The starting design is a helical minibinder of 68 residues, set against a ubiquitin-like domain-containing protein from the green algal order Sphaeropleales.

Target sequence: MIQLRLRHPNGDIGPFEVVESLTISQVKEVTFSQWPTEGPLSKENPTSASELRILCAGKFLENGKQLKDYRKEMGDPDAGAVVTMHVLVRPAAAGKAAAKDADDAAKQKSGCGCVIC

Starting binder: SEEKKKELIKEYMEVYEEIKKYAKVDPEWAMELAEAMLENLEREFPEEDAKEFIRKLRELLKELKARQ

Structure prediction before any mutation:
Amino acid sequence: MIQLRLRHPNGDIGPFEVVESLTISQVKEVTFSQWPTEGPLSKENPTSASELRILCAGKFLENGKQLKDYRKEMGDPDAGAVVTMHVLVRPAAAGKAAAKDADDAAKQKSGCGCVIC
Amino acid sequence: SEEKKKELIKEYMEVYEEIKKYAKVDPEWAMELAEAMLENLEREFPEEDAKEFIRKLRELLKELKARQ
Repeated sequence: MIQLRLRHPNGDIGPFEVVESLTISQVKEVTFSQWPTEGPLSKENPTSASELRILCAGKFLENGKQLKDYRKEMGDPDAGAVVTMHVLVRPAAAGKAAAKDADDAAKQKSGCGCVIC
Repeated sequence: SEEKKKELIKEYMEVYEEIKKYAKVDPEWAMELAEAMLENLEREFPEEDAKEFIRKLRELLKELKARQ
């Protein structure tokens, strides 16, 4: 197990303990579940874990990969080590969040997503 | 593939804009991420594929360092 500390300009999240077999999607879910309800970081206000972008050593972590797939970027941490990464919330200026890593932006961006069927 | 590489560069360009946005809020965060991202891009991408972006990122990092 290692400990993750996620840095954002408005504040840090963690450290929290994780197993290296977690997928990056699962790491985003844990980070989202710990998102603060007050303070500057709460103003970013992600609506889902998929709006989070995590970088380690300047490299995007891919949702389907596991933390152990990035051991070199983490510096081959010992058990219980604190690994620091960067986190961002996808910019609101793009309109819709969380489109590119999971689906094409068009699918998420199709407005109401209503299908009259 | 080359299409995936272009998409990934676009993703890094979005982070570059976030670094500029937050440079006043937390200049250490901005500098740390910009430096790490530059080192990663120089290693992973052929210069012709990301040349303009790498140059912009070097300029931003230089500006951030000057503001210390």

The binder's first two helices lie across the target's strands and adjoining loops. On helix 1, Glu11 and Glu14 pair with the target's Arg53 and Arg90, while Tyr12 and Val15 rest on its Phe60. On helix 2, Trp29 reaches across the target's Arg7, His8, Pro9, His86 and Leu88.

All structures and binding effects described here come from computation, and none is measured in a laboratory. Substitutions always refer to the binder, and each design is compared with the current lead, initially the starting design.

## Around the tryptophan

What does Leu8Tyr/Trp29Met/Leu33Tyr do? Leu8 grazes the target's Phe60, Trp29 adds a hydrogen bond with the Arg7 backbone to its broad packing, and Leu33 rests on Leu55 and His86.

Predicted binding is sharply reduced, and no reliable pose emerges. Methionine probably cannot replace the indole's flat surface, though either tyrosine could share the blame.

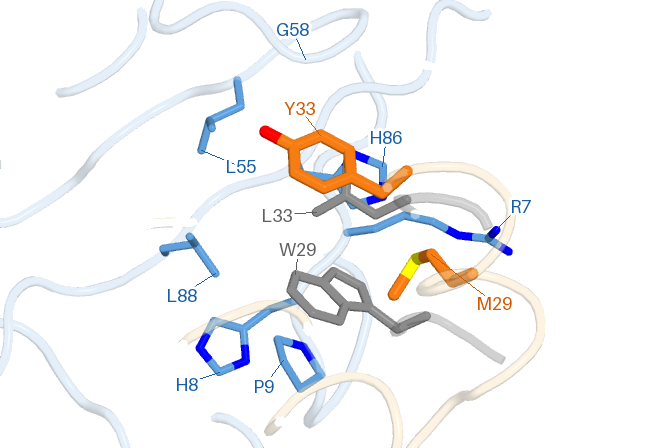
Trp29Met and Leu33Tyr near Arg7, Pro9, His86 and Leu88, with old side chains gray, new ones orange and target residues blue. Each close-up shows one of several predicted models, with close polar atoms joined by dashes; the discussion ignores those that don't recur across predictions.

## Trading glutamates

How does Glu14Trp/Glu18Tyr/Tyr22Met/Glu32Lys fare? Glu14 pairs with the target's Arg53 and Arg90, Glu18 touches Leu88, and Glu32 pairs with Arg7. Tyr22 packs against His8, Pro9 and Leu88 and hydrogen-bonds to the target's Glu44.

The combination is predicted to be damaging, and the binder shifts. Tyr18 hydrogen-bonds to the target's His86 and Arg7 backbone, Trp14 lies on Arg90 and Pro91, and Met22 covers Arg7 through Pro9. Lys32 finds no steady partner. The new contacts apparently fail to repay the lost salt bridges.

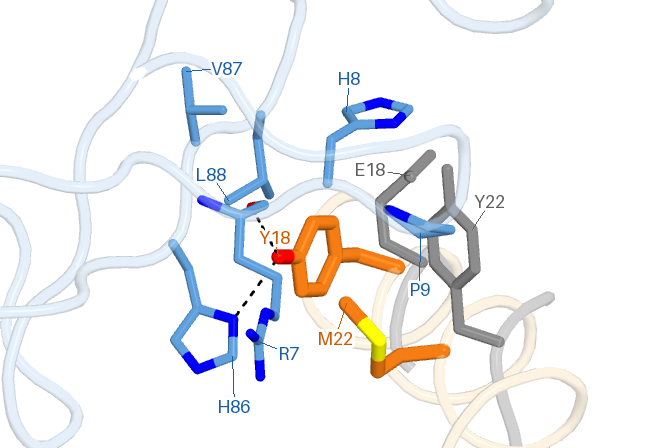
Tyr22Met and Glu18Tyr near the target's Arg7, Pro9 and His86, with the old binder overlaid on the new pose.

## Along helix 2

What about Leu33Val/Met37His/Glu44Phe? Leu33 sits on the target's Leu55 and His86, Met37 brushes Gly58, and the binder's Glu44 pairs with Lys59.

Predicted binding is greatly reduced, with no trustworthy placement. Valine's shorter reach and the removal of a charge pair are both plausible causes.

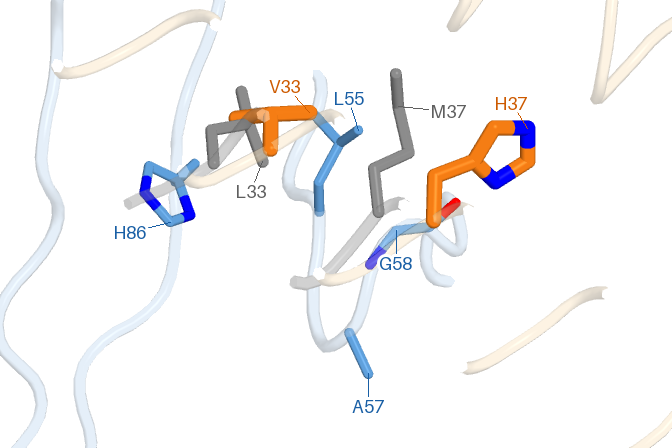
Leu33Val and Met37His beside the target's Leu55, Gly58 and His86.

## Facing the glycine loop

Does Glu18Thr/Met37Phe/Asn40Asp suit the target? Glu18 touches its Leu88 and Met37 skims Gly58. Asn40 packs against Gly58 and Lys59, hydrogen-bonding to the Gly58 backbone.

This set is predicted to be very damaging, and the pose is uncertain. Aspartate lacks asparagine's hydrogen-bond donor and might repel a backbone carbonyl, but its effect is not isolated.

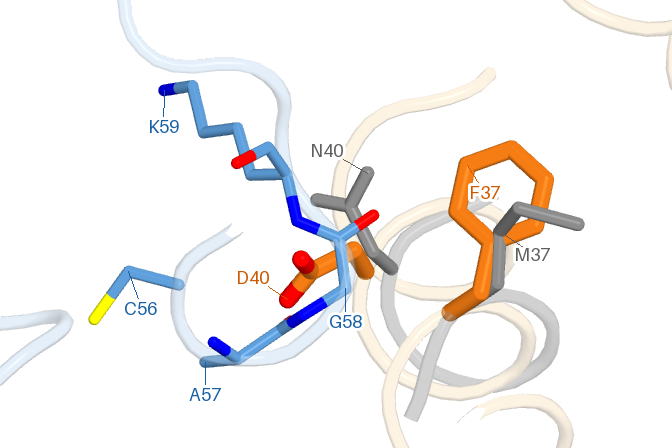
Asn40Asp and Met37Phe overlaid on the earlier pose, near the target's Ala57, Gly58 and Lys59.

## Moving tyrosines

What follows from Tyr12Asn/Trp29Tyr/Glu44Tyr? Tyr12 lies on the target's Lys59 and Phe60 and hydrogen-bonds to the Phe60 backbone. Trp29 spans the patch around His8, and the binder's Glu44 pairs with Lys59.

Predicted binding is heavily reduced, without a dependable pose. Shrinking both aromatic side chains probably weakens opposite ends of the interface at once.

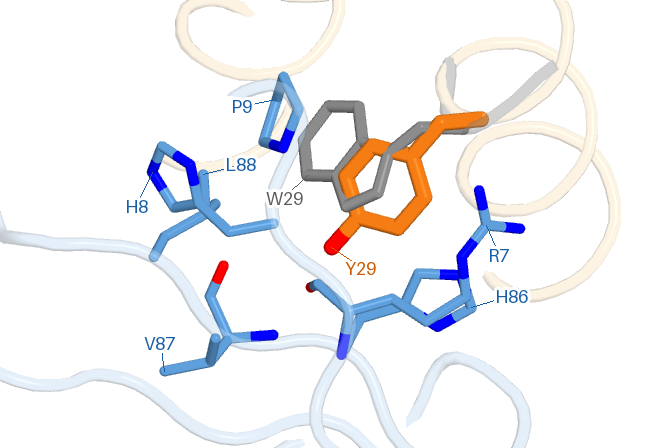
Trp29Tyr overlaid on the earlier pose, among the target's Arg7, His8, Pro9, His86 and Leu88.

## Arginines and an aspartate

How does Lys4Arg/Tyr22Arg/Glu32Asp compare? Lys4 has no steady target contact, Tyr22 lies by the target's Pro9 and hydrogen-bonds to its Glu44, and Glu32 pairs with Arg7.

Predicted binding is improved, and this becomes the current lead. Arg22 stays on Pro9 and forms a salt bridge with the target's Glu44, Asp32 hydrogen-bonds to His86, and Arg4 remains unengaged. The new polar pairings may outweigh the contacts that the binder's Val25 and Asp26 give up.

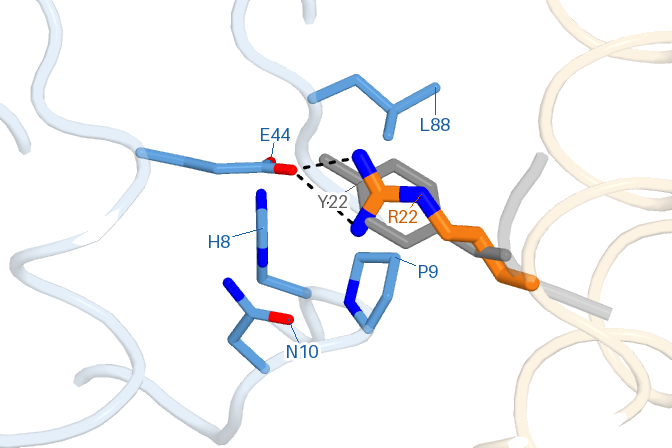
Tyr22Arg beside the target's His8, Pro9 and Glu44.

## Changes on both helices

Where does Arg22Tyr/Glu28Asp/Leu33Ala/Glu44Val take the new lead? Arg22 contacts the target's Pro9 and Glu44, and Leu33 rests on His86. The binder's Glu28 and Glu44 only graze Arg7 and Lys59, respectively.

The substitutions are predicted to be severely damaging, leaving no credible pose. Tyrosine cannot form Arg22's salt bridge, and alanine probably leaves a gap over His86.

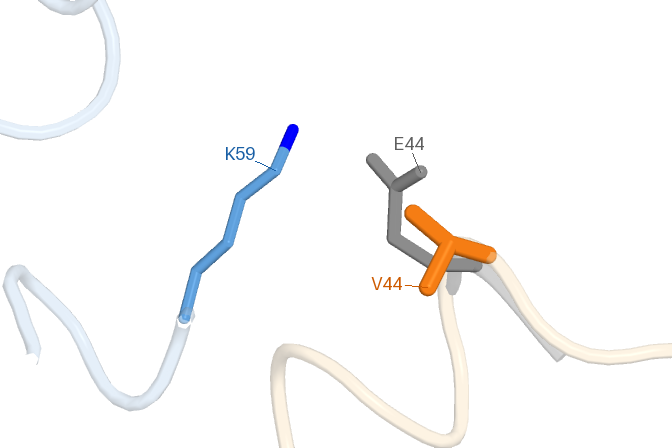
The binder's Glu44Val overlaid on the earlier pose, near the target's Lys59.

## Two asparagines

What happens with Asp26Asn/Met31Ile/Asn40His/Lys51Arg? Asp26, in a binder loop, brushes the target's His8 and Pro9, while Asn40 holds the Gly58 and Lys59 loop. Met31 and Lys51 have no steady target contacts.

Predicted binding is greatly improved, so all four substitutions carry forward in the current lead. Asn26 hydrogen-bonds to the Pro9 backbone, plausibly because its amide can donate where aspartate cannot. His40 packs against Gly58 and Lys59 without the former hydrogen bond. Ile31 and Arg51 stay off the target, and no single substitution can be credited.

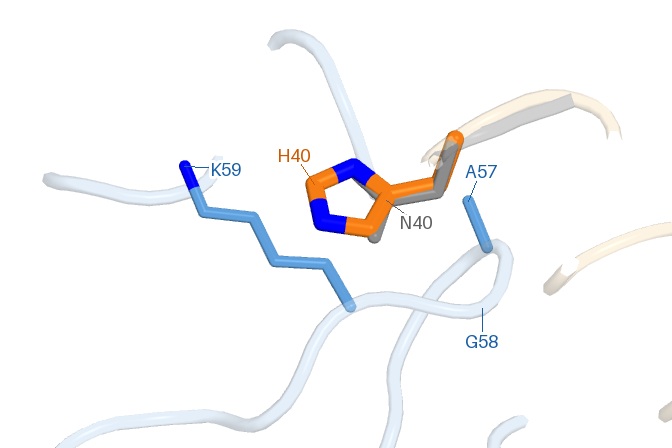
Asn40His against the target's Ala57, Gly58 and Lys59.

## A greasier helix 1

How does the target receive Tyr12Trp/Glu18Ile/Arg22Phe/Asp32Ser? Tyr12 holds its Lys59 and Phe60, Glu18 touches Leu88, and Arg22 pairs with its Glu44. In this lead, Asp32 both pairs with Arg7 and hydrogen-bonds to His86.

Predicted binding is strongly reduced. Trp12 keeps only the Phe60 packing, Ile18 stays on Leu88, Phe22 rests on the target's Pro9 and Glu44, and Ser32 hydrogen-bonds to Arg7 and His86. Losing the charges at 22 and 32 and Tyr12's hydrogen bond probably costs too much, even though the binder's Lys21 picks up the target's Glu44.

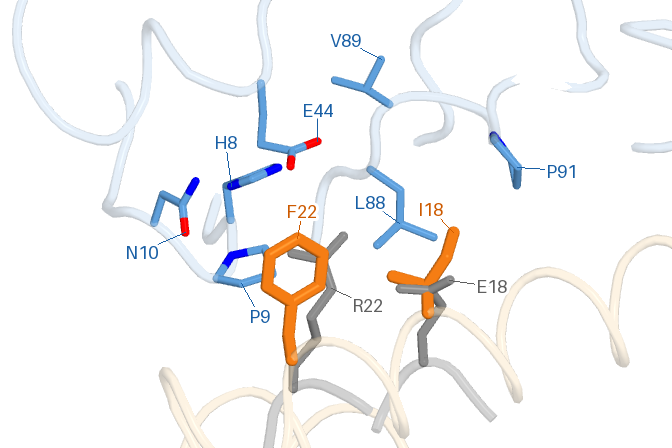
Arg22Phe and Glu18Ile near the target's Pro9, Glu44 and Leu88.

## A ring at position 18

What does Glu18Tyr/Met37Ile/Glu59Arg bring? Glu18 rests on the target's Leu88, Met37 skims Leu55 and Gly58, and Glu59, on helix 3, has no steady target contact.

The trio is predicted to be damaging. Tyr18 hydrogen-bonds to the target's His8 and Glu44, and Ile37 packs against Leu55 and Gly58. However, the binder's Tyr12 leaves Lys59 and switches its backbone hydrogen bond from Phe60 to Gly58, which may offset those gains.

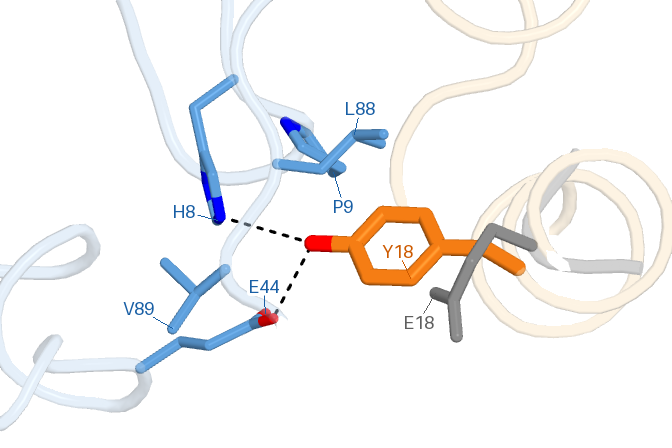
Glu18Tyr among the target's His8, Pro9, Glu44 and Leu88.

## Away from the interface

Does Glu7Ala/Lys24Gly/Asp49Glu matter? None of these binder residues touches the target steadily.

Predicted binding is essentially unchanged, and the current lead stays. The replacements make no steady contacts either, which likely explains why they are tolerated.

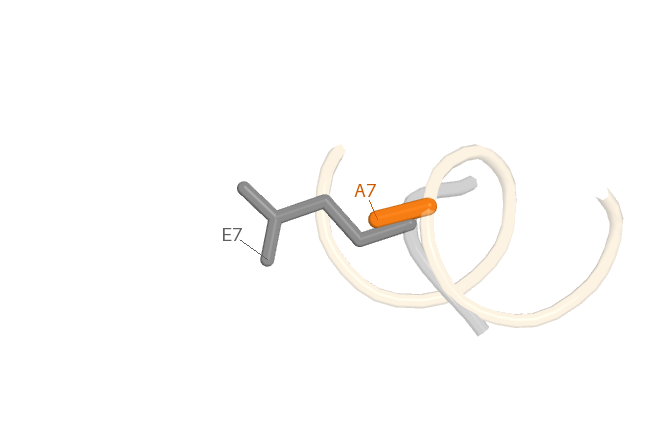
Glu7Ala, with no target residue close enough to be drawn.

## Tyrosines at either end

What comes of Arg22Tyr/His40Tyr/Glu47Arg? Arg22 contacts the target's Pro9 and Glu44, His40 lies on Gly58 and Lys59, and Glu47 sits unengaged in a binder loop.

Here predicted binding is reduced. Both tyrosines retain the packing, but the salt bridge at 22 becomes a hydrogen bond, and the binder's Tyr12 slips off Lys59. The result fits a preference for arginine at 22 without proving it.

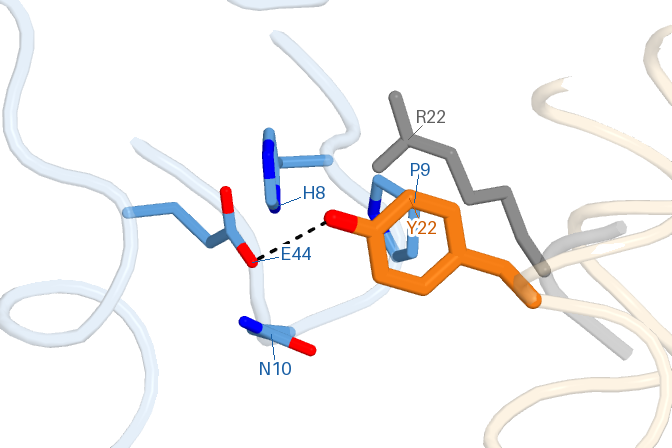
Arg22Tyr near the target's His8, Pro9 and Glu44.

## The middle of the site

How does Val15Met/Asp32Tyr/Leu33Ser play out? Val15 sits between the target's Phe60 and Leu88, Asp32 engages Arg7 and His86, and Leu33 packs against His86.

Predicted binding is drastically reduced, and the binder cannot be placed with confidence. Methionine may crowd a snug spot, while the other substitutions remove a charge pair and nonpolar cover.

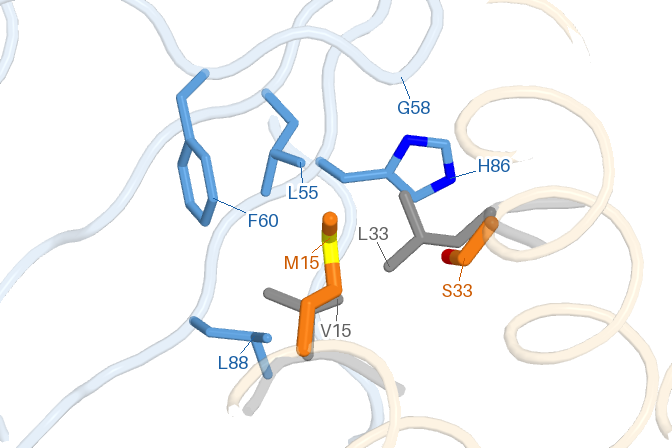
Val15Met and Leu33Ser overlaid on the earlier pose, near the target's Phe60, His86 and Leu88.

## Adding hydroxyls

What is the effect of Glu18Tyr/Ala36Ser/Met37Ile? Glu18 touches the target's Leu88, Ala36 meets Ala57, and Met37 brushes Leu55 and Gly58.

This too is predicted to be damaging. Ser36 stays on Ala57, Tyr18 again hydrogen-bonds to the target's His8 and Glu44, and the binder's Tyr12 again moves toward Gly58. The repetition points to the shared Glu18Tyr/Met37Ile pair, without separating its members.

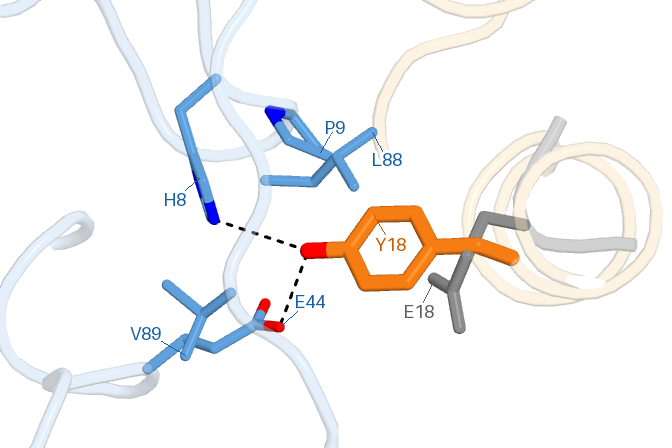
Glu18Tyr beside the target's His8, Glu44 and Leu88.

## Polar groups near His86

Can the site accommodate Leu8Phe/Glu18His/Asp32Arg/Leu33Gln? Leu8 skims the target's Phe60, Glu18 touches Leu88, Asp32 engages Arg7 and His86, and Leu33 lies on His86.

The design is predicted to be highly damaging to binding and yields no reliable pose. Arg32 would face the target's Arg7 with a like charge, and Gln33 would make a nonpolar contact polar. Either could contribute.

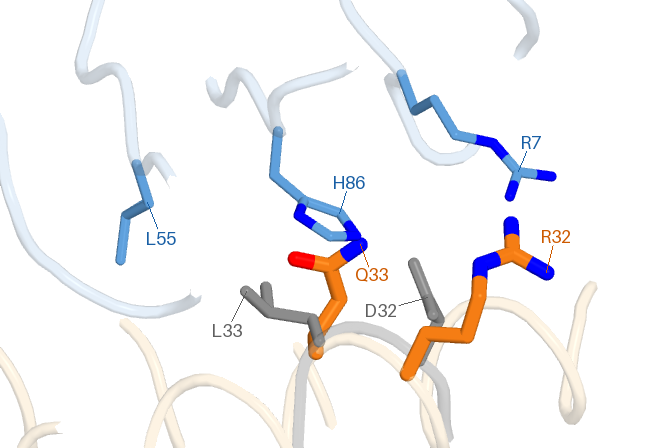
Asp32Arg and Leu33Gln overlaid on the earlier pose, beside the target's Arg7, Leu55 and His86.

## Relocating an aromatic

What does Tyr12Ala/Glu18Phe/Glu44Gln change? Tyr12 holds the target's Lys59 and Phe60, Glu18 rests on Leu88, and the binder's Glu44 grazes Lys59.

Predicted binding is much reduced. Ala12 hardly reaches Phe60, Gln44 has no steady contact, and Phe18 packs against Pro9 and Leu88. A ring at 18 seems unable to compensate for losing the one at 12.

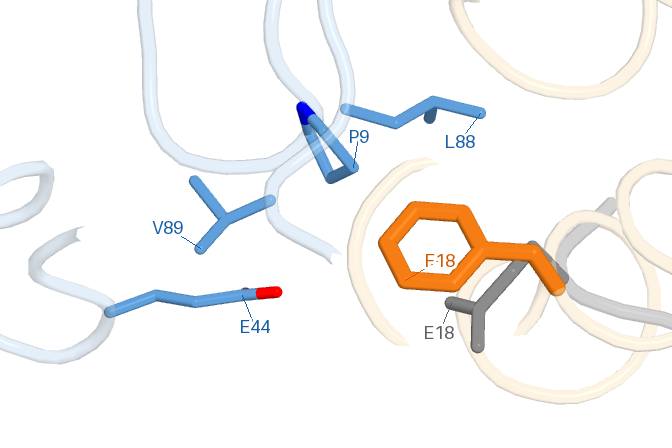
Glu18Phe near the target's Pro9, Glu44 and Leu88.

## Charge and size together

How about Glu11Lys/Tyr12Leu/Trp29Tyr/Leu33Met? Glu11 pairs with the target's Arg53 and joins Tyr12 on Phe60, while Trp29 and Leu33 meet at His86.

These substitutions are predicted to be very damaging, with no convincing pose. Lys11 would likely repel Arg53, and both aromatic positions lose surface, so the mild Leu33Met cannot be judged separately.

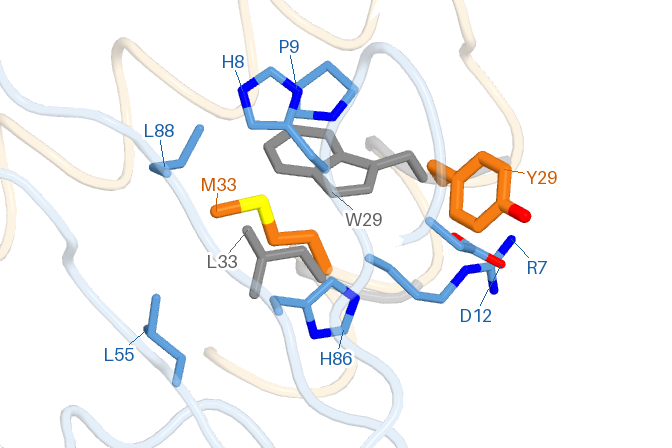
Trp29Tyr and Leu33Met overlaid on the earlier pose, near the target's Arg7, Leu55, His86 and Leu88.

## Reshaping both helix faces

Where does Glu11Val/Arg22Lys/Leu33Tyr/Met37Ile land? Glu11 and Arg22 pair with the target's Arg53 and Glu44, respectively. Leu33 touches His86, and Met37 skims Leu55 and Gly58.

Predicted binding is steeply reduced, and the placement is unreliable. Lysine preserves the charge at 22, so the missing acid at 11 and the bulk at 33 are likelier suspects.

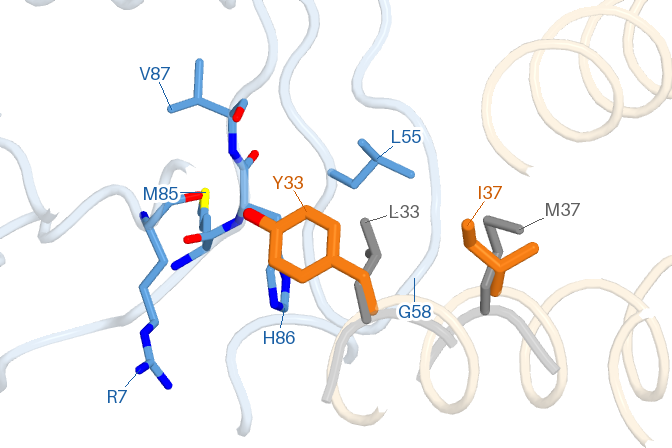
Leu33Tyr and Met37Ile overlaid on the earlier pose, near the target's Leu55, Gly58 and His86.

## A proline in helix 2

What results from Glu7Ala/Glu18Met/Ala36Pro/Met37Ile? Glu7 is unengaged, Glu18 touches the target's Leu88, Ala36 meets Ala57, and Met37 brushes Leu55 and Gly58.

Predicted binding is reduced. Met18 and Pro36 keep their partners and Ile37 packs more fully, but the binder's Tyr12 shifts toward Gly58 and its Glu14 loses Arg90. Proline may strain the helix. Tyr12's shift also occurs here without Tyr18, suggesting a role for Ile37.

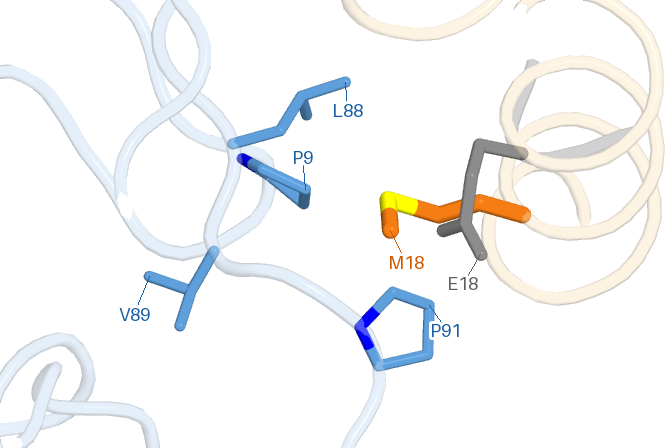
Glu18Met near the target's Pro9, Leu88 and Pro91.

## What the target wants

The best design combines Lys4Arg/Tyr22Arg/Glu32Asp with Asp26Asn/Met31Ile/Asn40His/Lys51Arg. Its predicted binding is greatly improved over the start, and its interface is modelled with confidence.

Best binder: SEERKKELIKEYMEVYEEIKKRAKVNPEWAIDLAEAMLEHLEREFPEEDAREFIRKLRELLKELKARQ

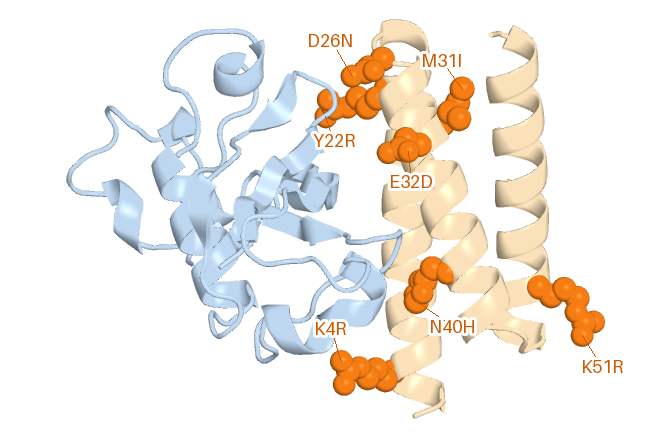
The whole final complex, with the target pale blue, the binder pale orange and side chains that differ from the start as orange spheres.

Because substitutions come in groups, preferences at single positions remain inferences. The predictions favor keeping Tyr12 on the target's Lys59 and Phe60, Trp29 across the patch around His8, and Leu33 on His86. Every design that replaces one of these has much weaker predicted binding. Compact Val15 and Ala36 complete the nonpolar face.

Around that face, the predictions favor matched charges: acids at binder positions 11 and 14 for the target's Arg53 and Arg90, aspartate at 32 for Arg7 and His86, and arginine at 22 for its Glu44. The best design also has asparagine at 26 for the Pro9 backbone and histidine at 40 against Gly58 and Lys59.

They disfavor positive charges facing the target's arginines, and no design that replaces the binder's Glu18, Met37 or Glu44 improves predicted binding. Above all, they argue against adding contacts at the expense of Tyr12's hold or an existing salt bridge.